The nanobody covered a patch of bacterial phosphopantetheine adenylyltransferase made up of a helix, the loop leading out of it and several nearby strand residues. This surface offered a mixture of hydrophobic side chains and charged ones, many of them basic.

Target sequence: MTKAVFPGTFDPIHFGHIDIARRAAEMFDEVIIAVYDKPLKNLVFGAEQRLALVRESFAEDPKIKVVPFSGLVVEFCRAVNAQVIVRGLRVFSDFEHEFRMAHANRRLAPDIETMLFITQEQHTFLSSTTVREIASLGGDIRTMVPPHVERALNDQFNASADGRDGRHVTSLRD

Starting nanobody sequence: DVQLQESGGGLVQAGGSLRLSCAASGSLHAFDPLGWWRQAPGKEREFVARIDDKGDTLLADSVKGRFTISIDSAENTLALQMNRLKPEDTAVYYCFAFKDDIYWGQGTQVTVSS

Predicted starting complex, target first:
């Protein structure tokens, strides 16, 4: 059985992530979406919310499993017997960052490969940061995220009263 | 629903041995992989060992040659045989199983005195 791990914060998950995960599921017997459960400040959603949003997005995808994790990705891959880390590549600046991370992971675990999926053209502008920013300004995100994610974002920013965003938006890797 | 319960922890002198067991509410053969993690005070949880559905094992470098992971099919238990224990092995040890989701046990304390 071939297994791949797709790690990320997913704050929130968007159609770019979903596309990559499903394309990876055509190449591997199992894809494990590993949702970071600890590490980042200034997130819109708590770890349990992010995990639930990802799980609902893949409810009809039997080859895609969604679990929380923390710590080194390569150690997690070894623990679940996964051979490949899956990441997305949207623009050239993503490549430099992903190259550095892949290089570091290979030094820690030379038996684990990183595979970069080039995002489809219609998802070139998608990032979790862009989704959060547009949603916080009352913009239409229906073409960026599934309906359940749209509802969660709208609830979060409407609960912040009068359009005020009570959260600090940060630029994060997807 | 999967429940995992560890046993066999305790206090042991350096150089001693312990055998940890993990019992599951369902068949252990349903999981790929099964394993052990540990968490020392003030540290992150770290990988110890895993065994896959073909019986292939992987151990962390820090325990290789001292620890052995196995499945006892007759007892439906996952075991960790820990030999030549060191104070650095002191931690809470967690049973780990993967199928559709991650399942953790409650943990068992291992304390190695010098």

Numbering is sequential along each chain and follows no antibody scheme. Every binding outcome here was predicted by scoring a modeled interface, and neither structures nor outcomes were measured.

In the starting model, the binder's Pro33, Trp37, Phe47, Arg50, Asp52 and Leu58 lay along the target's helix and loop, from Glu75 to Asn81, while Phe98 and Ile102 of CDR3 reached the strands. The binder's Asp32, Glu44, Asp100 and Asp101 formed salt bridges with the target's Lys3, Lys38, Lys65 and Arg55, respectively. Each variant was made from the best design so far, called the baseline, and compared with it.

Threonine in place of Asp32, in CDR1, was predicted to impair binding. The aspartate had held the target's Lys3 through a salt bridge and a backbone hydrogen bond, whereas the neutral threonine only grazed it. The binder's Asp52 also lost its hydrogen bond to target Asn81, and its Phe98 came away from target Lys65. New packing of binder Trp37 against target Phe76 apparently could not make up for these losses.

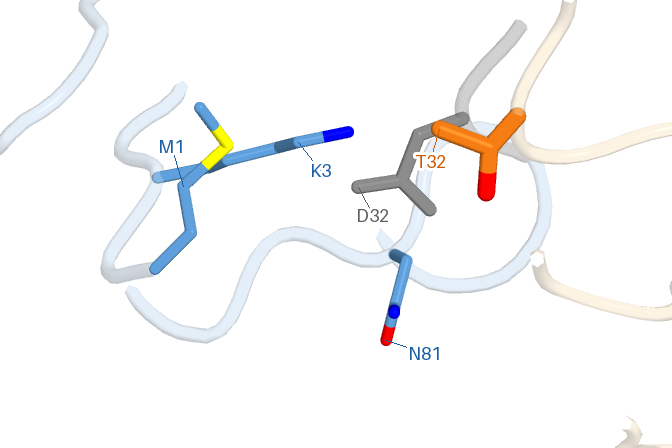
Threonine (orange) in place of Asp32 (gray), with the target's Met1, Lys3 and Asn81 in blue. Here and below, any dashes link polar atoms that lie close in one sampled model; a bond that most other predictions lack is treated as absent in the text.

Valine in place of Arg50, in CDR2, scored far below the baseline. The arginine had hydrogen-bonded to the backbone of target Arg78 and to target Asn81, against which it also rested. With valine, the nanobody could not be placed reliably on the target. A short hydrocarbon side chain has neither the reach nor the donors for those bonds, which probably explains the result.

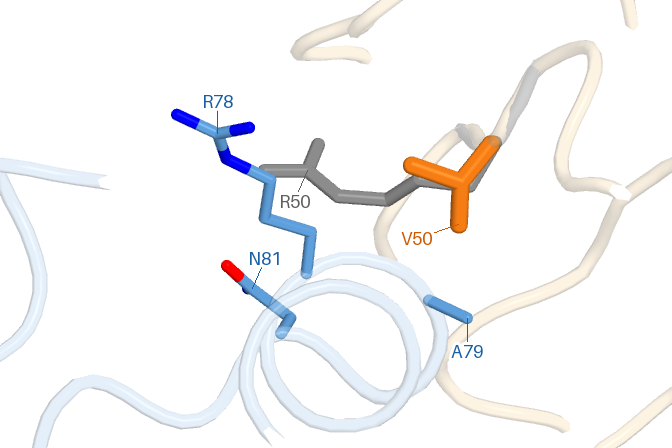
Valine in place of Arg50, laid onto the baseline's pose beside target Arg78, Ala79 and Asn81.

In CDR3, serine in place of Asp100 was expected to give a weaker binder. The aspartate had lain against target Lys65 and paired with its charge. Serine made only glancing contact with the strand from Lys65 to Val67, and the binder's Phe47 lost its packing on target Glu75. The missing charge pair was the likeliest cause.

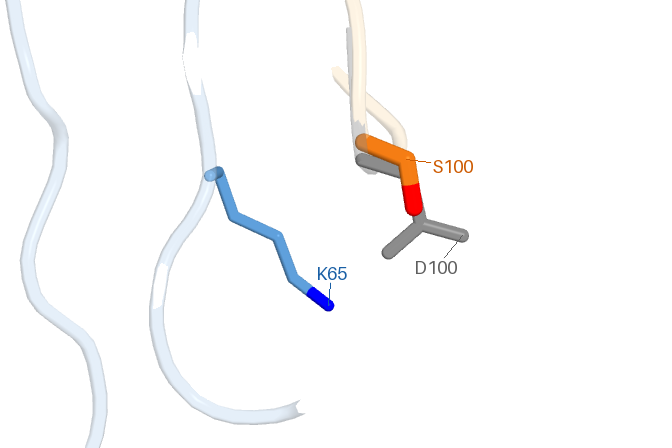
Serine in place of Asp100, with the target's Lys65.

Methionine in place of Ile102, also in CDR3, was predicted to be tolerated, scoring about level with the baseline. Isoleucine had touched both Val67 and Phe76 of the target, and methionine kept only Phe76. A flexible hydrophobic side chain against that ring seemed to serve about as well, but with no gain, the baseline kept isoleucine.

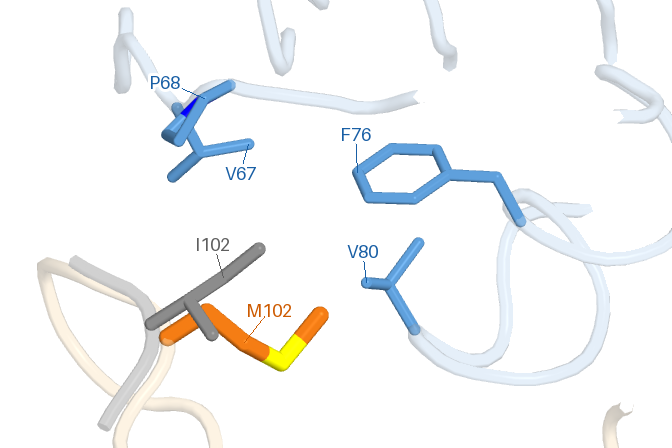
Methionine in place of Ile102, with target Val67, Pro68, Phe76 and Val80.

Phenylalanine in place of Pro33, in CDR1, was predicted to be severely damaging. Proline had sat against target Val80 at the end of the helix, and the variant yielded no trustworthy model of the complex. The aromatic ring may have been too large for a position so close to the target.

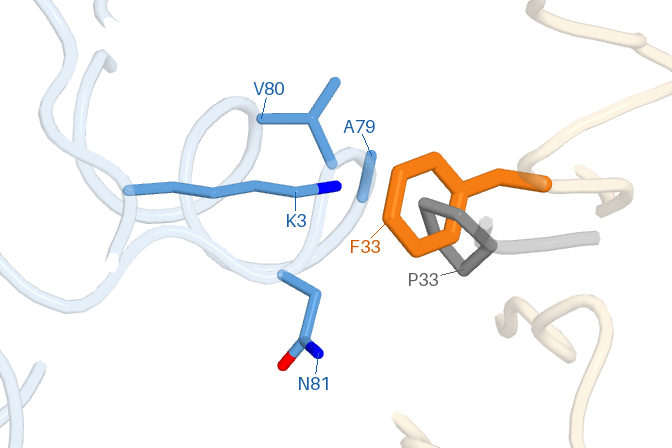
Phenylalanine in place of Pro33, with target Lys3, Ala79, Val80 and Asn81.

The variant with phenylalanine in place of Arg50 was expected to be a much weaker binder. Its position on the target was uncertain, so no new contacts could be read. Phenylalanine supplied more bulk than valine but was equally unable to hydrogen-bond to target Arg78 and Asn81, suggesting that the arginine's polar tip mattered.

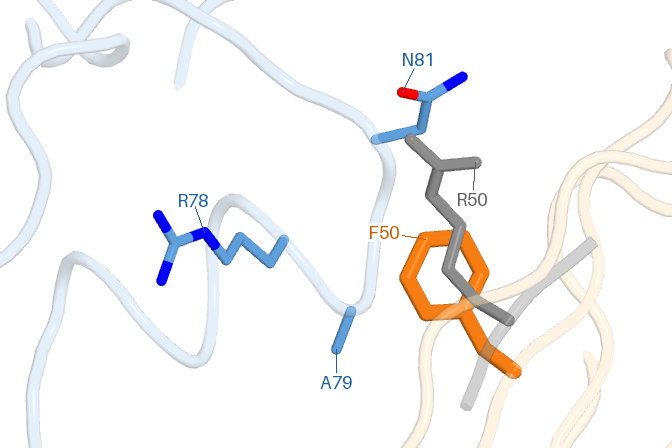
Phenylalanine in place of Arg50, with target Arg78, Ala79 and Asn81.

Arginine in place of Pro33 scored far below the baseline. The compact contact with target Val80 gave way to a complex with no dependable geometry. As with phenylalanine, size was a plausible cause, and a positive charge near target Lys3 may have added to the cost.

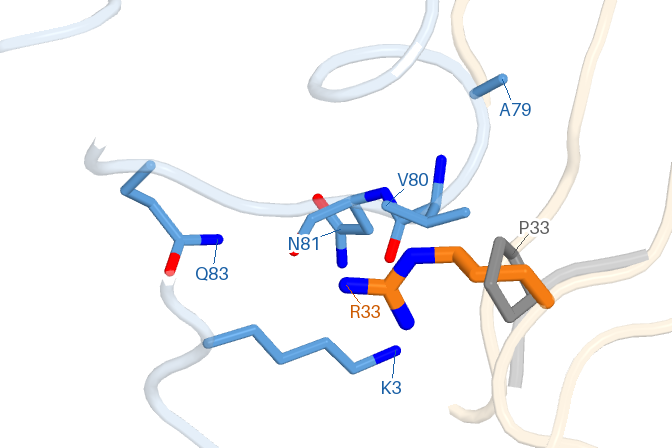
Arginine in place of Pro33, superimposed on the baseline's pose, with target Lys3, Ala79, Val80, Asn81 and Gln83.

Glutamine in place of Asp100 was predicted to impair binding. It merely brushed target Val67 and kept neither the packing nor the salt bridge with target Lys65. A short and a longer neutral polar residue had now both fallen short, pointing to the negative charge as the useful feature.

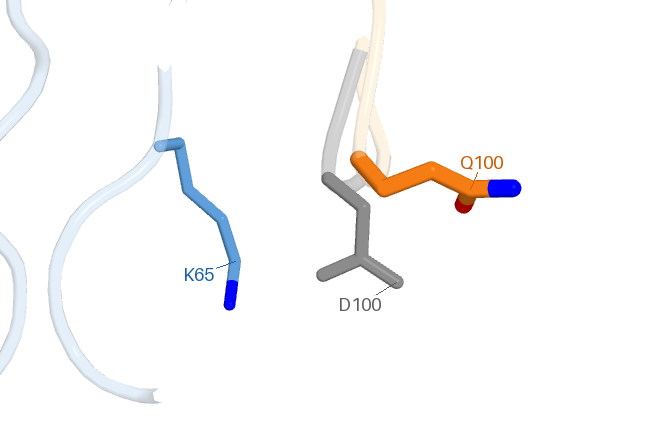
Glutamine in place of Asp100, with the target's Lys65.

With tryptophan in place of Asp32, the nanobody was expected to bind far more weakly. No convincing bound arrangement emerged. The indole could not replace the salt bridge to target Lys3, and its bulk may explain why it fared worse than threonine.

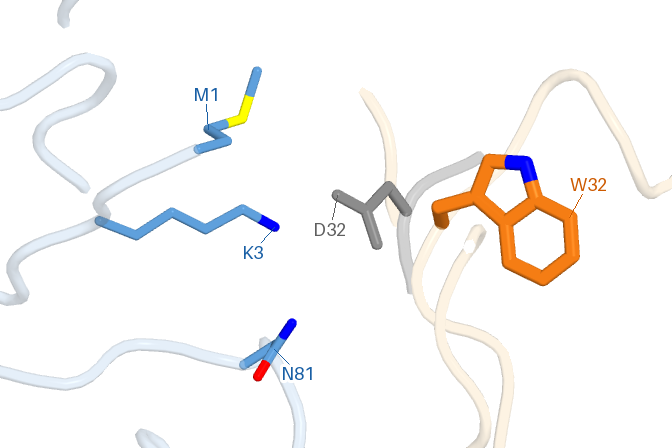
Tryptophan in place of Asp32, with target Met1, Lys3 and Asn81.

Phenylalanine in place of Leu58, in CDR2, was predicted to be advantageous. Like leucine, it lay against target Arg78, and the binder's framework Phe47 now met that arginine too. Flat aromatic rings pair well with arginine's long chain and planar, positive head, so fuller enclosure of Arg78 was a reasonable explanation. This variant became the baseline.

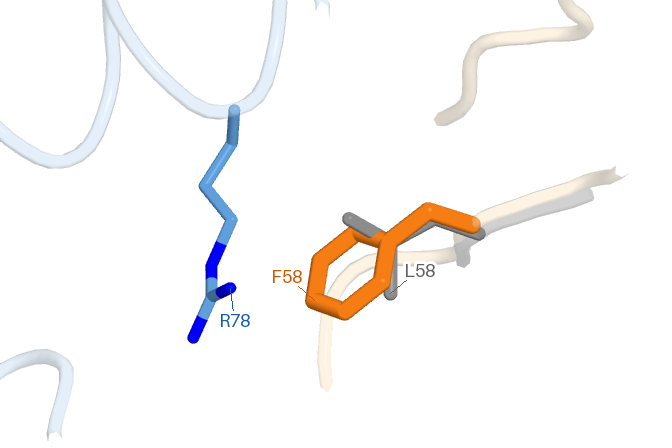
Phenylalanine in place of Leu58, with the target's Arg78.

On that background, glycine in place of Pro33 was predicted to impair binding severely. Glycine left no side chain to meet target Val80, and the nanobody's placement became unreliable. Crowding could not be the reason here. More likely the position needed some side chain for packing, or glycine made CDR1 too flexible.

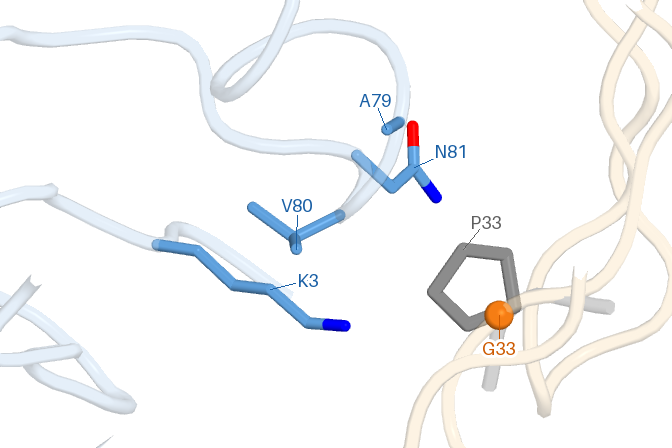
Glycine in place of Pro33, with target Lys3, Ala79, Val80 and Asn81.

Glutamate in place of Asp32 scored above the baseline. It preserved the salt bridge and backbone hydrogen bond to target Lys3, added packing against that lysine and hydrogen-bonded to target Asn81. The binder's neighboring Pro33 also gained contact with Asn81. The extra methylene seemed to give the same charge a more useful reach, and Glu32 was carried forward with Phe58.

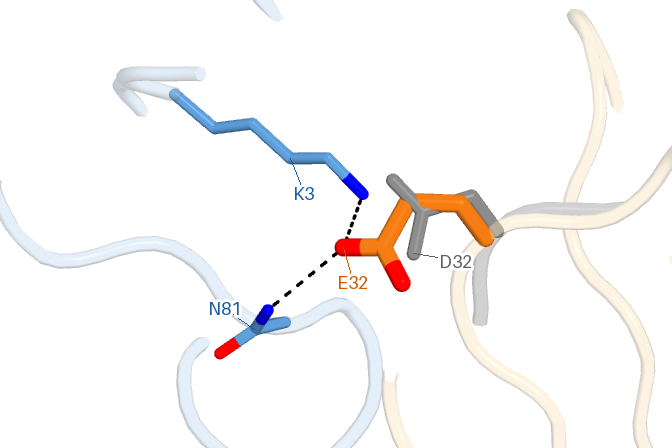
Glutamate in place of Asp32, with target Lys3 and Asn81.

Threonine in place of Pro33 was predicted to improve binding. It kept the contact with target Val80 and added a hydrogen bond to the backbone of target Ala79, which proline cannot donate. Helix ends often leave carbonyls exposed, so a compact residue with a hydroxyl probably suited the spot. In CDR2, Arg50 gained packing on target Ala79, and Asp52 recovered a hydrogen bond to target Asn81 that the baseline lacked.

There was a trade-off at the binder's Glu32, which kept its salt bridge to target Lys3 but lost its other contacts with Lys3 and Asn81 and came near the like-charged target Glu30. The balance was still favorable, and Thr33 joined the baseline.

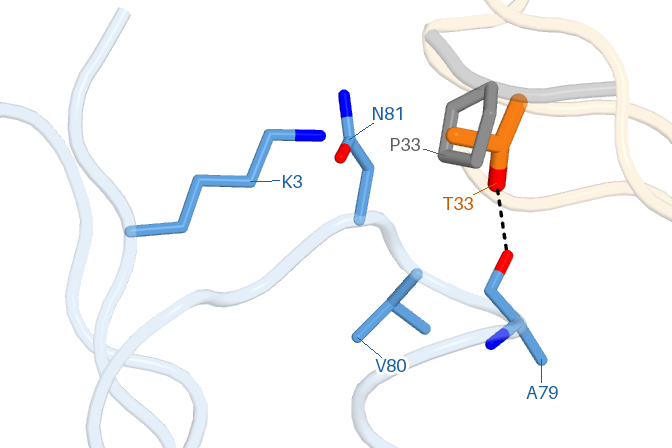
Threonine in place of Pro33, with target Lys3, Ala79, Val80 and Asn81.

Phenylalanine in place of Glu32 was predicted to be highly damaging. The edit removed any repulsion from target Glu30, but also the salt bridge to target Lys3, and the complex could no longer be modeled with confidence. Together with the threonine and tryptophan results, this suggested that the position needed an acid and coped especially poorly with large rings.

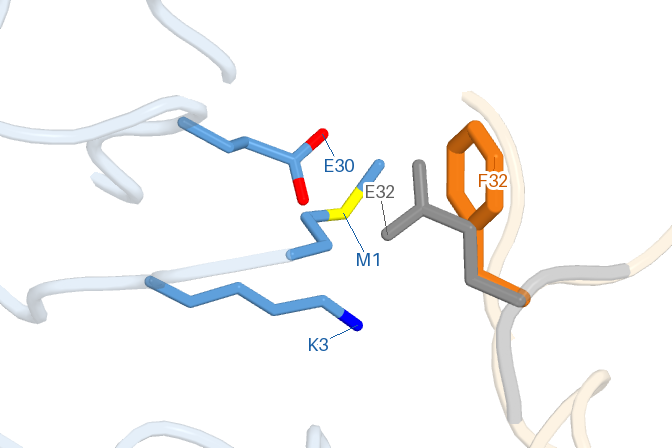
Phenylalanine in place of Glu32, laid onto the baseline's pose, with target Met1, Lys3 and Glu30.

Leucine in place of Phe98, in CDR3, scored far below the baseline. The ring had spanned the target's Glu30, Ile32 and Val80, whereas leucine reached only Val80. The binder's Asp100 also lost its packing and salt bridge with target Lys65, though it escaped the nearby charge of Glu30. Lys65 instead formed a salt bridge with binder Glu32 and a backbone hydrogen bond with binder Lys99. These new polar contacts were apparently a poor substitute for an aromatic ring bridging strand and helix, and Phe98 stayed.

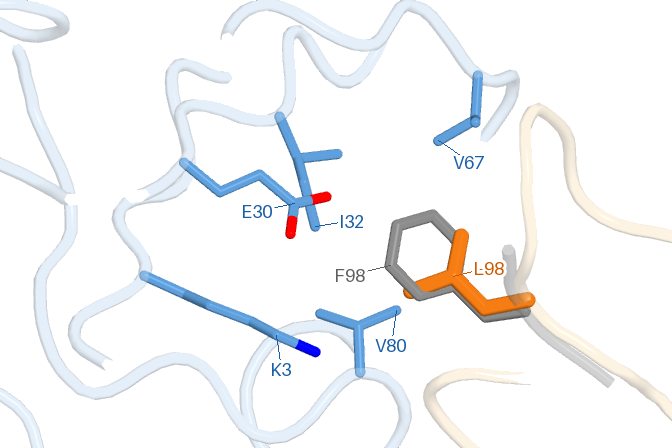
Leucine in place of Phe98, with target Lys3, Glu30, Ile32, Val67 and Val80.

The best design overall carried glutamate in place of Asp32, threonine in place of Pro33 and phenylalanine in place of Leu58. It was expected to be a far stronger binder than the starting nanobody, and its interface was modeled with confidence.

Final nanobody sequence: DVQLQESGGGLVQAGGSLRLSCAASGSLHAFETLGWWRQAPGKEREFVARIDDKGDTFLADSVKGRFTISIDSAENTLALQMNRLKPEDTAVYYCFAFKDDIYWGQGTQVTVSS

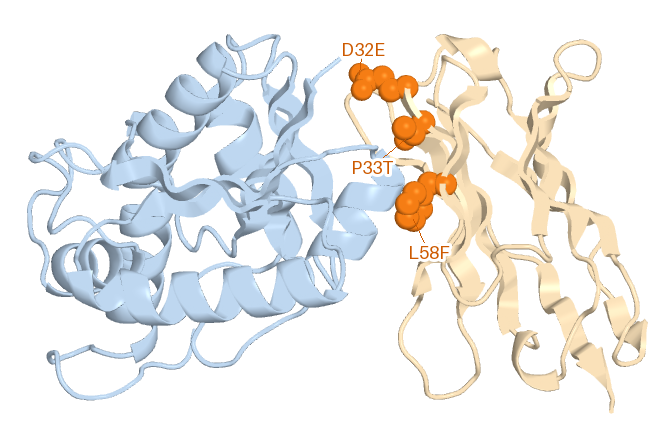
The final complex, with the target in pale blue, the binder in pale orange and the side chains that differ from the start as orange spheres.

Taken together, the predictions favored a binder that hydrogen-bonded to the end of the target's helix, covered the adjacent hydrophobic surface and met the lysines with acids. At the helix end, they favored arginine at binder position 50 for the target's Arg78 backbone and Asn81, and a compact residue at 33, best of all threonine, for target Ala79 and Val80. Phenylalanine was preferred to leucine both at binder position 58, against target Arg78, and at 98, across target Glu30, Ile32 and Val80. Position 102 accepted either isoleucine or methionine against target Phe76. Acids were favored at binder position 32, with glutamate ahead of aspartate, and at 100, facing target Lys3 and Lys65, respectively. The binder's Trp37, Phe47, Asp52, Phe96 and Asp101 also made contacts in the final model, but their importance was not tested. The edits to avoid, by these predictions, were neutral residues at 32 or 100, hydrophobic replacements for Arg50, large side chains or glycine at 33, and trading the ring at 98 for leucine.